The target was the DUF5615 domain-containing protein from Leptonema illini.

Target sequence: MKLLLDSCIGRSAVHYLRSKGLEVVWAVEWGRDPGDKEMLRYAFENDAVLVTLDKDFGELAIVYGVLHAGIIRLTGIKSSEQGPFCKRILEKHPVDLKNRAIITASPDRIRIRLPED

Starting antibody Fv, with heavy (H:) and light (L:) chains each numbered sequentially: VH: QVQLVQSGAEVKKPGESLKISCKGSGYDVTTQSFGWVRQKPGKGLEWVGIISASNSQKRYSPSFQGLVTFSADKSSSTAYLQWSSLQASDTAIYYCARRSPAPFRSSLSVWGQGTTVTVSS VL: QSVLTQPPSASGTPGQRVTISCSGGSSDIADEDVNWYQQLPATAPKLLIYNNNERPSGVSDRFSGSKSGTSASLAISGLQSVDEADYFCAAYQFLTNNVLFGGGTKLTVL

A model of the two together, with the target as the first chain:
């Protein structure tokens, strides 16, 4: 499973996820700000699950129907925990993500929205 | 290097069905998105739409919604374009093209050779 | 249906510099990257310029692209008879997931 991590996801999460054998692309390493459009385009074209803190990606997907390959939005999760939390979601919900789910996760709950079309 | 090989030319009559193919080859084609482009005789390029072979997500241009159907087979890296009932106005060359996977590059980087579809009585 | 505007034809003599314009109507050309495709007679289109001004490997540095506001331009320096072709600009329309093509410019080398 390939991941695209938003620039707001910390380096500790990137290091953790790579150490677990996951293929991780981190937008910071591109050397310039891609913006929301390029993030979603790249995620779709590379079949990469987009990991972000920002609700705007989910809104683009739901309201405007922008193509993607699954979205994990982390909320209320400190940077040292983002990697382990993301890995648990990938392990628990791989089928949902393959079906382009938008998963919003906090320490206390996980919400899963599947696309209607 | 990636190559796209399309099925051969077709001569059809109005009302007949048709399914044409585009097969990707070269290394690392498992996450390939296929764009379809129409070119009527003597005319420019028209976007038909896109399909992902990896998860079968698709988007049609509004002008083609309901007129064609996309499908894909991930195991063979092949995309398909179908008509249930051809019309003479469907006479054209149909290209498939690969969307670039590279960051900051929203281009059609590799093109198939085209499939000529002729619809006449 | 084209939504990017190109002149239908352009011409020049060998050695000259020719430019081909591409402008958007209400499209997002300013916010999107512009690509250029060359179509030689009886062949498939070929990517010539991507990301407004970048060349794929194997494309001559006689070809250059630029973009300003809602207008893009392809320039061909040192014009050669082998440059005689149709040229299409294109842009990705993010919100609709469509590719917008220009109507194409037939370049004649005199």
């Amino acid at each position: 499973m390939k991941l695209l991590l938003d620039s707001c996801i910390g380096r500790s999460a990137v290091h953790y996820l790579r150490s677990k054998g996951l293929e991780v692309v981190w937008a910071v390493e591109w050397g310039r700000d891609p913006g929301d459009k390029e993030m979603l385009r790249y995620a779709f074209e590379n079949d990469a699950v987009l990991v972000t803190l920002d609700k705007d990606f989910g809104e683009l997907a739901i309201v405007y129907g922008v193509l993607h390959a699954g979205i994990i939005r982390l909320t209320g999760i400190k940077s040292s925990e983002q990697g382990p939390f993301c890995k648990r979601i990938l392990e628990k919900h791989p089928v949902d993500l393959k079906n382009r789910a938008i998963i919003t996760a906090s320490p206390d709950r996980i919400r899963i929205r599947l696309p209607e079309d | 290097q990636v190559q796209l090989v399309q099925s051969g030319a077709e001569v059809k009559k109005p009302g007949e069905s048709l399914k044409i193919s585009c097969k990707g080859s070269g290394y690392d084609v498992t996450t390939q998105s296929f764009g379809w482009v129409r070119q009527k005789p003597g005319k420019g390029l028209e976007w038909v739409g896109i399909i992902s072979a990896s998860n079968s997500q698709k988007r049609y241009s509004p002008s083609f919604q309901g007129l064609v159907t996309f499908s894909a087979d991930k195991s063979s890296s092949t995309a398909y374009l179908q008509w249930s009932s051809l019309q003479a106005s469907d006479t054209a060359i149909y290209y498939c093209a690969r969307r670039s996977p590279a960051p900051f590059r929203s281009s059609l980087s590799v093109w198939g050779q085209g499939t000529t579809v002729t619809v006449s009585s | 249906q084209s939504v990017l505007t190109q002149p239908p034809s352009a011409s020049g003599t060998p050695g000259q510099r020719v430019t081909i314009s591409c402008s958007g109507g209400s499209s997002d050309i300013a916010d999107e990257d512009v690509n250029w495709y060359q179509q030689l007679p009886a062949t498939a289109p070929k990517l010539l310029i991507y990301n407004n001004n970048e060349r794929p490997s194997g494309v001559s540095d006689r070809f250059s692209g630029s973009k300003s506001g809602t207008s893009a331009s392809l320039a061909i320096s040192g014009l050669q008879s082998v440059d005689e072709a149709d040229y299409f600009c294109a842009a990705y329309q993010f919100l609709t997931n469509n590719v917008l093509f220009g109507g194409g410019t037939k370049l004649t080398v005199l």

All structures and outcomes here were computational predictions, untested by experiment.

The first mutant combined H:p.Gln57Phe and H:p.Pro101Trp. In CDR-H2, H:Gln57 had rested against target Phe44 and Arg100 and hydrogen-bonded to Arg100 and the His68 backbone, while the backbone of H:Pro101, in CDR-H3, had bonded to target Asn46. The mutant scored far below the starting design and was dropped. No reliable binding arrangement emerged. Lost hydrogen bonds or crowding by the aromatic rings could have been responsible, but the two substitutions could not be judged separately.

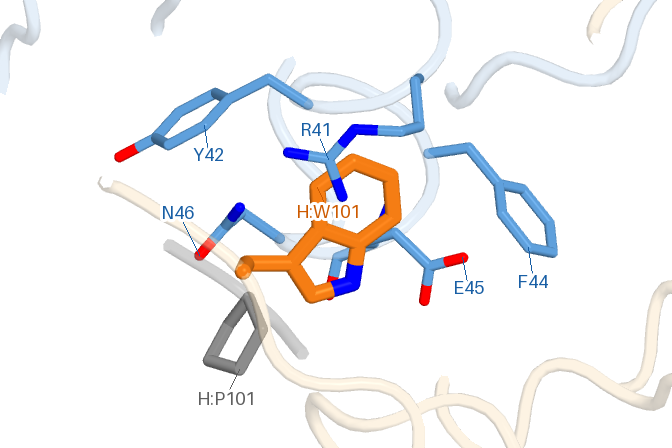
H:p.Pro101Trp overlaid on the starting pose near target Glu45 and Asn46, with the old side chain gray, the new one orange and target residues blue. Here and below, any dashes link polar atoms that lie close in one sampled model; the description keeps to bonds found in a majority of the models.

H:p.Arg99Glu reversed the charge of a CDR-H3 residue that had lain against target Glu45 and formed a salt bridge with it. The predicted effect was strongly negative, so the arginine stayed. The complex could not be placed with confidence, probably because an attractive pair had become two repelling carboxylates.

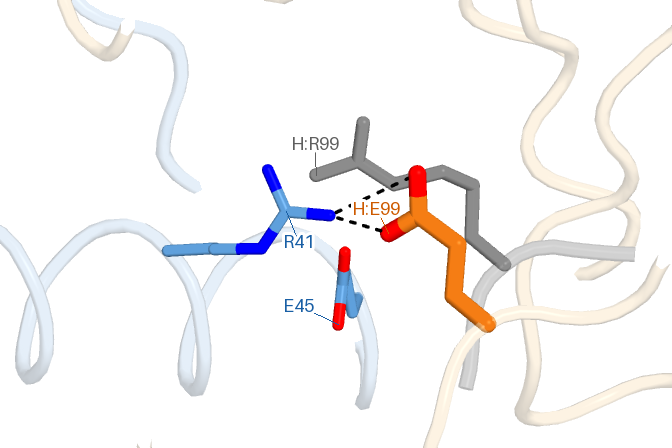
H:p.Arg99Glu with target Arg41 and Glu45.

Also in CDR-H3, H:p.Pro103Gln was paired with H:p.Arg105Tyr. The proline had nestled against target Trp30 and Tyr42, and the arginine's backbone had bonded to target Arg41. This pair fell far below the starting design and again gave no dependable pose. Replacing a rigid, nonpolar ring with a flexible amide may have spoiled the aromatic contact, although the tyrosine could equally have been at fault.

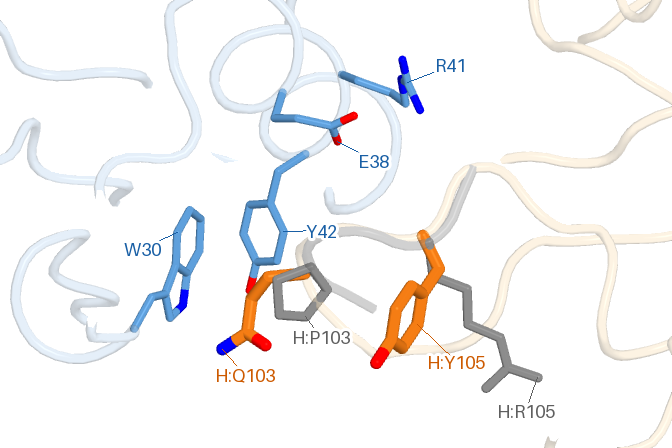
H:p.Pro103Gln and H:p.Arg105Tyr with target Trp30, Glu38, Arg41 and Tyr42.

H:p.Ser52Ile and H:p.Pro103Leu altered a CDR-H2 serine touching target Phe44 and the same proline beside target Trp30 and Tyr42. Their predicted effect was negative, and neither was kept. Both new residues retained the old partners, H:Leu103 also reached target Glu38, and the L:Asp31 backbone gained a bond to target Lys37. However, H:Phe104 lost contact with target Trp30, hinting that the proline had helped position its neighbor, though the isoleucine's share was unknown.

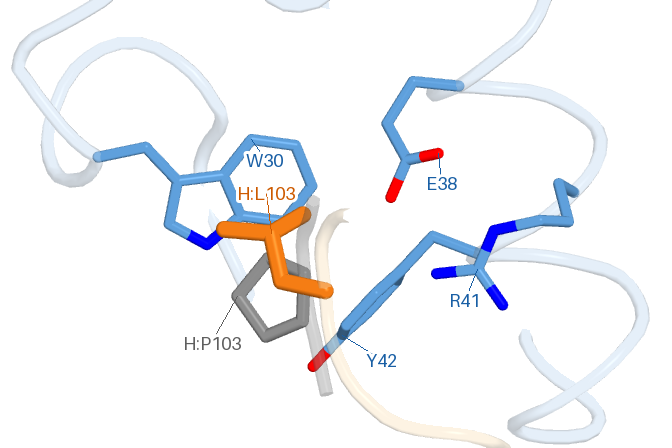
H:p.Pro103Leu with target Trp30, Glu38, Arg41 and Tyr42.

In CDR-H1, H:p.Ser33Thr replaced a serine that hydrogen-bonded to target Glu45. It scored above the starting sequence and became the working design. Threonine preserved the bond while also fitting against target Phe44 and Glu45. Its extra methyl group apparently filled a little space without sacrificing the hydroxyl.

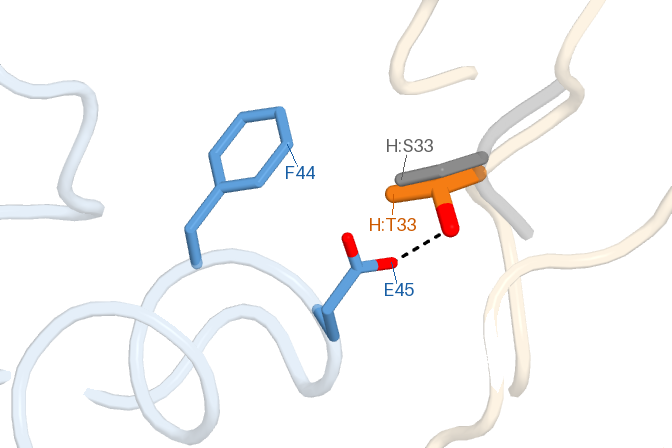
H:p.Ser33Thr with target Phe44 and Glu45.

L:p.Asp31Glu lengthened a CDR-L1 residue whose backbone bonded to target Lys37 in the working design. The predicted effect was neutral, and aspartate was retained. Glutamate only grazed the lysine, suggesting that the backbone bond had contributed little.

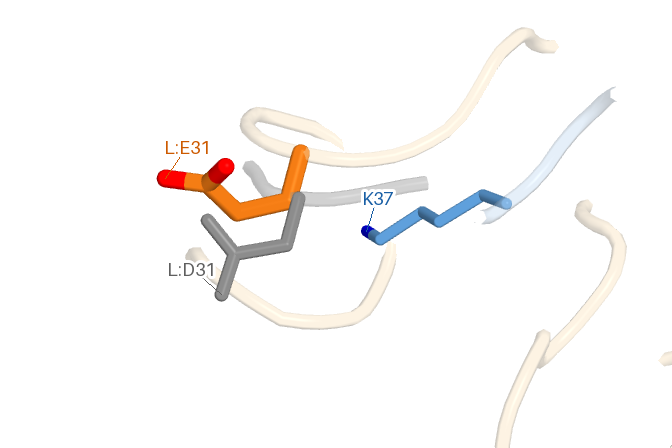
L:p.Asp31Glu with target Lys37.

The next mutant carried H:p.Arg105Gln and L:p.Leu95Asp. The arginine had engaged target Arg41 through its backbone, and the CDR-L3 leucine had leaned on target Tyr64. The result was about level with the working design, which stood. Glutamine kept the backbone bond, an interaction that needs no particular side chain, while aspartate scarcely reached the tyrosine. Neither original side chain seemed essential, unless opposing effects had canceled.

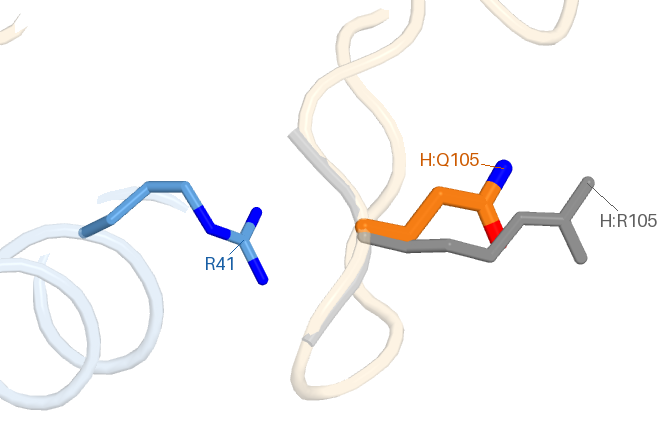
H:p.Arg105Gln with target Arg41.

H:p.Phe104Gln changed a CDR-H3 residue that had sat among target Trp30, Arg32, Pro34 and Glu38, with its backbone bonded to Glu38. It scored far below the working design and was discarded. Glutamine held the backbone bond and added a hydrogen bond to target Arg32, but the ring's packing was gone. One polar contact was evidently poor compensation for a broad aromatic surface.

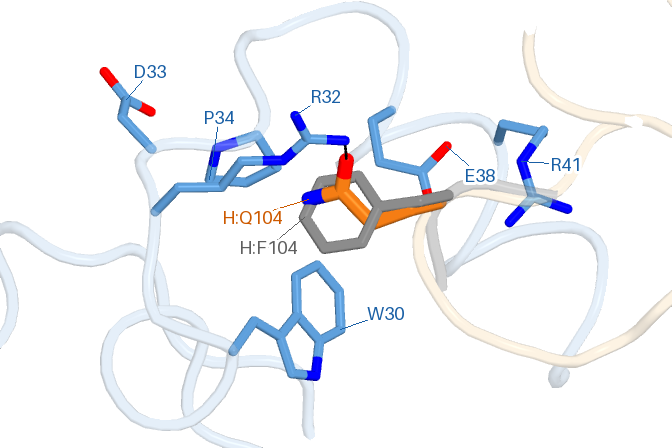
H:p.Phe104Gln with target Trp30, Arg32, Pro34 and Glu38.

H:p.Ser52Phe put a ring in place of the serine beside target Phe44. A large negative effect was predicted, and the serine remained. The phenylalanine contacted target Phe44 and Glu45, but the antibody shifted. H:Thr33 lost its hold on target Glu45, H:Asn55 lost its bond to target Asp47, and H:Arg99 came close to the similarly charged target Arg41. New contacts from H:Ser54 and H:Ala102 did not compensate. The rigid ring probably could not fit without disrupting the surrounding polar network.

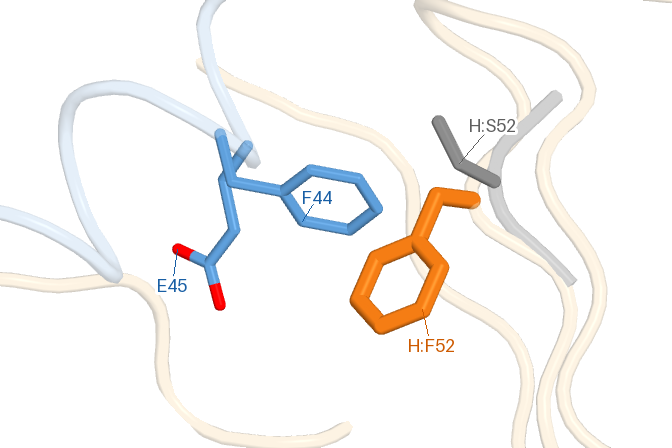
H:p.Ser52Phe with target Phe44 and Glu45, the earlier binder overlaid on the mutant's pose.

H:p.Pro101Asn replaced the CDR-H3 proline whose backbone bonded to target Asn46. The predicted effect was positive, and the substitution joined H:Thr33 in the working design. Asparagine kept that bond, added another to Asn46, and settled against target Glu45 and Asn46. A compact amide, able to donate and accept hydrogen bonds, seemed well matched to this polar spot.

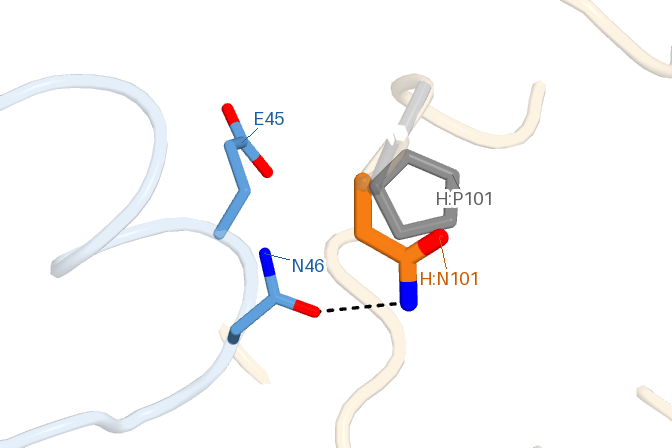
H:p.Pro101Asn with target Glu45 and Asn46.

H:p.Ser52Lys came together with L:p.Tyr92Leu. The serine had touched target Phe44, and the CDR-L3 tyrosine had lain against target Arg41. This mutant scored above the working design, and both substitutions were carried forward. Lysine ran alongside target Phe44 and Asp47, bonded to the backbones of Phe44 and Glu45, and formed a salt bridge with Asp47. Leucine maintained the contact with target Arg41. Elsewhere, H:Thr31 reached target Asp47, and H:Gln57 lost its bond to target His68. The lysine's new interactions offered a plausible explanation, but credit belonged to the pair.

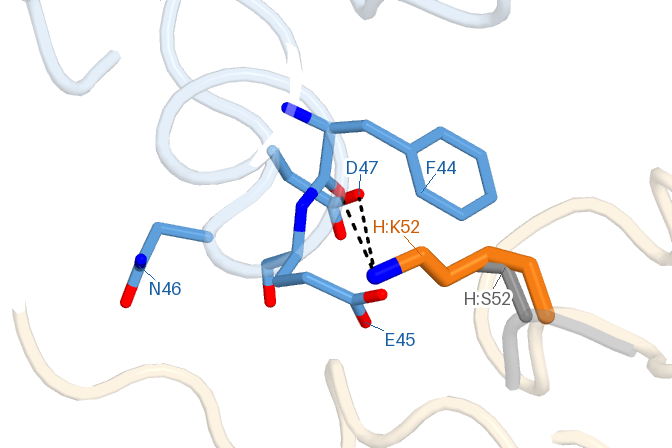
H:p.Ser52Lys with target Phe44, Glu45, Asn46 and Asp47.

H:p.Lys52Leu then exchanged that lysine, with its salt bridge and two backbone partners, for a purely nonpolar residue. The predicted effect was sharply negative, so lysine was kept. Leucine still touched target Phe44 and Asp47 but made none of the polar bonds. H:Ile50 also lost target Phe44, and H:Thr31 moved from target Asp47 to Asn46. Together with the isoleucine and phenylalanine mutants, this suggested that the site rewarded a charged, hydrogen-bonding tip more than hydrophobic bulk.

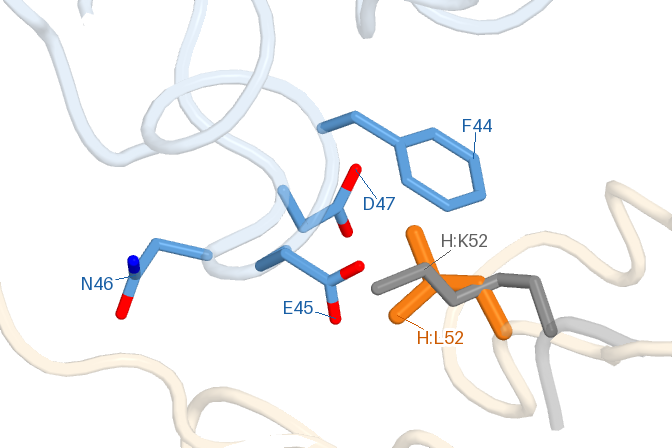
H:p.Lys52Leu with target Phe44, Glu45, Asn46 and Asp47.

In CDR-L2, L:p.Asn51Thr altered a residue that only brushed target Arg32. It scored about the same as the working design and was not adopted. Threonine made no lasting target contact, as might be expected at the interface rim. H:Ser106 gained contact with target Arg41 and H:Arg99 lost its packing against target Glu45, with no evident net consequence.

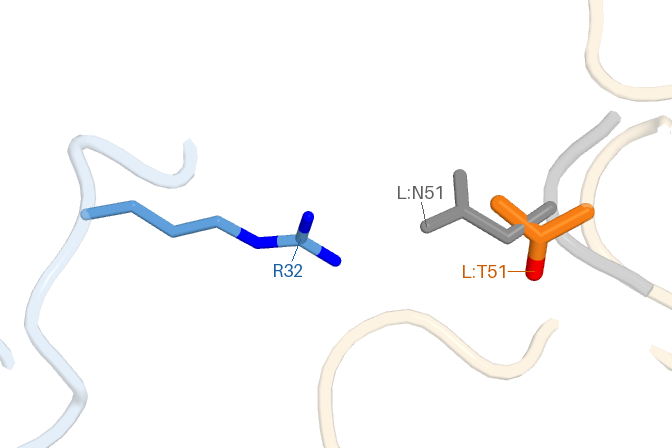
L:p.Asn51Thr with target Arg32.

L:p.Glu32Asp shortened a CDR-L1 residue salt-bridged to target Lys37, while L:p.Leu95Glu replaced the leucine against target Tyr64. The prediction was essentially unchanged, as was the working design. Aspartate preserved the salt bridge, glutamate merely skimmed target Tyr64, Gly65 and Val66, and H:Ser106 again met target Arg41. Either acid seemed able to reach the lysine, and the leucine once more looked dispensable.

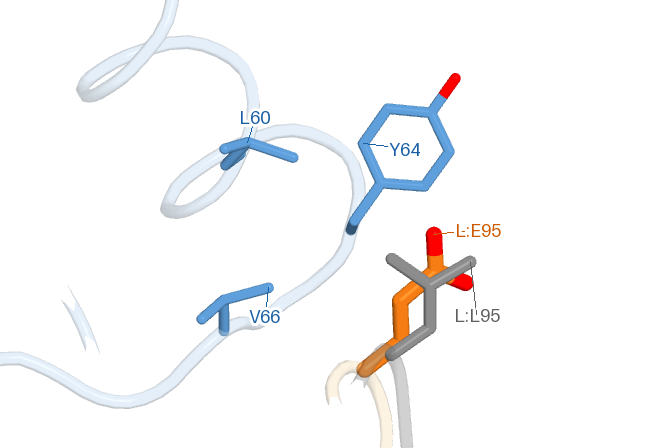
L:p.Leu95Glu with target Leu60, Tyr64 and Val66.

The best design therefore carried H:p.Ser33Thr, H:p.Ser52Lys, H:p.Pro101Asn and L:p.Tyr92Leu. It scored far above the start, with a confidently predicted interface.

Final sequence: VH: QVQLVQSGAEVKKPGESLKISCKGSGYDVTTQTFGWVRQKPGKGLEWVGIIKASNSQKRYSPSFQGLVTFSADKSSSTAYLQWSSLQASDTAIYYCARRSNAPFRSSLSVWGQGTTVTVSS VL: QSVLTQPPSASGTPGQRVTISCSGGSSDIADEDVNWYQQLPATAPKLLIYNNNERPSGVSDRFSGSKSGTSASLAISGLQSVDEADYFCAALQFLTNNVLFGGGTKLTVL

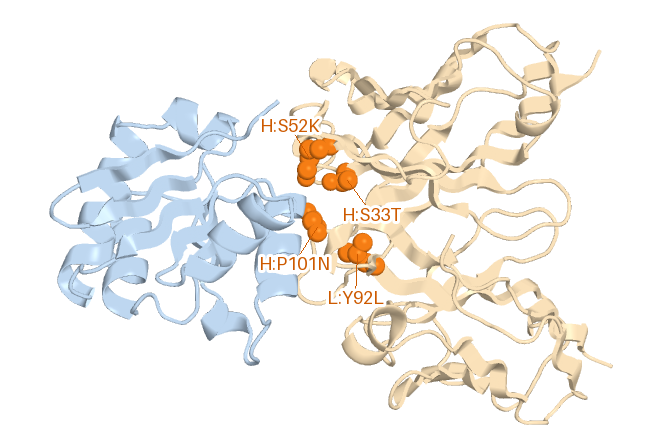
The final complex, with the target pale blue, the binder pale orange and side chains differing from the start shown as orange spheres.

Overall, the predictions favored polar, closely fitting partners for the target stretch from Phe44 to Asp47: a positive charge at H:99 and threonine at H:33 for Glu45, a small amide at H:101 for Asn46, and lysine at H:52 for Asp47 and the nearby backbone. The target patch around Trp30, Pro34 and Tyr42 favored the aromatic ring of H:Phe104, probably supported by H:Pro103. An acid at L:32 consistently paired with target Lys37, and L:Phe94 covered target Leu40, Leu60 and Val66, though neither's importance was tested directly. L:31, L:51, L:95 and H:105 tolerated some change without gain. The predictions argued against an acid at H:99, large hydrophobic side chains at H:52, and trading the ring at H:104 for a polar contact.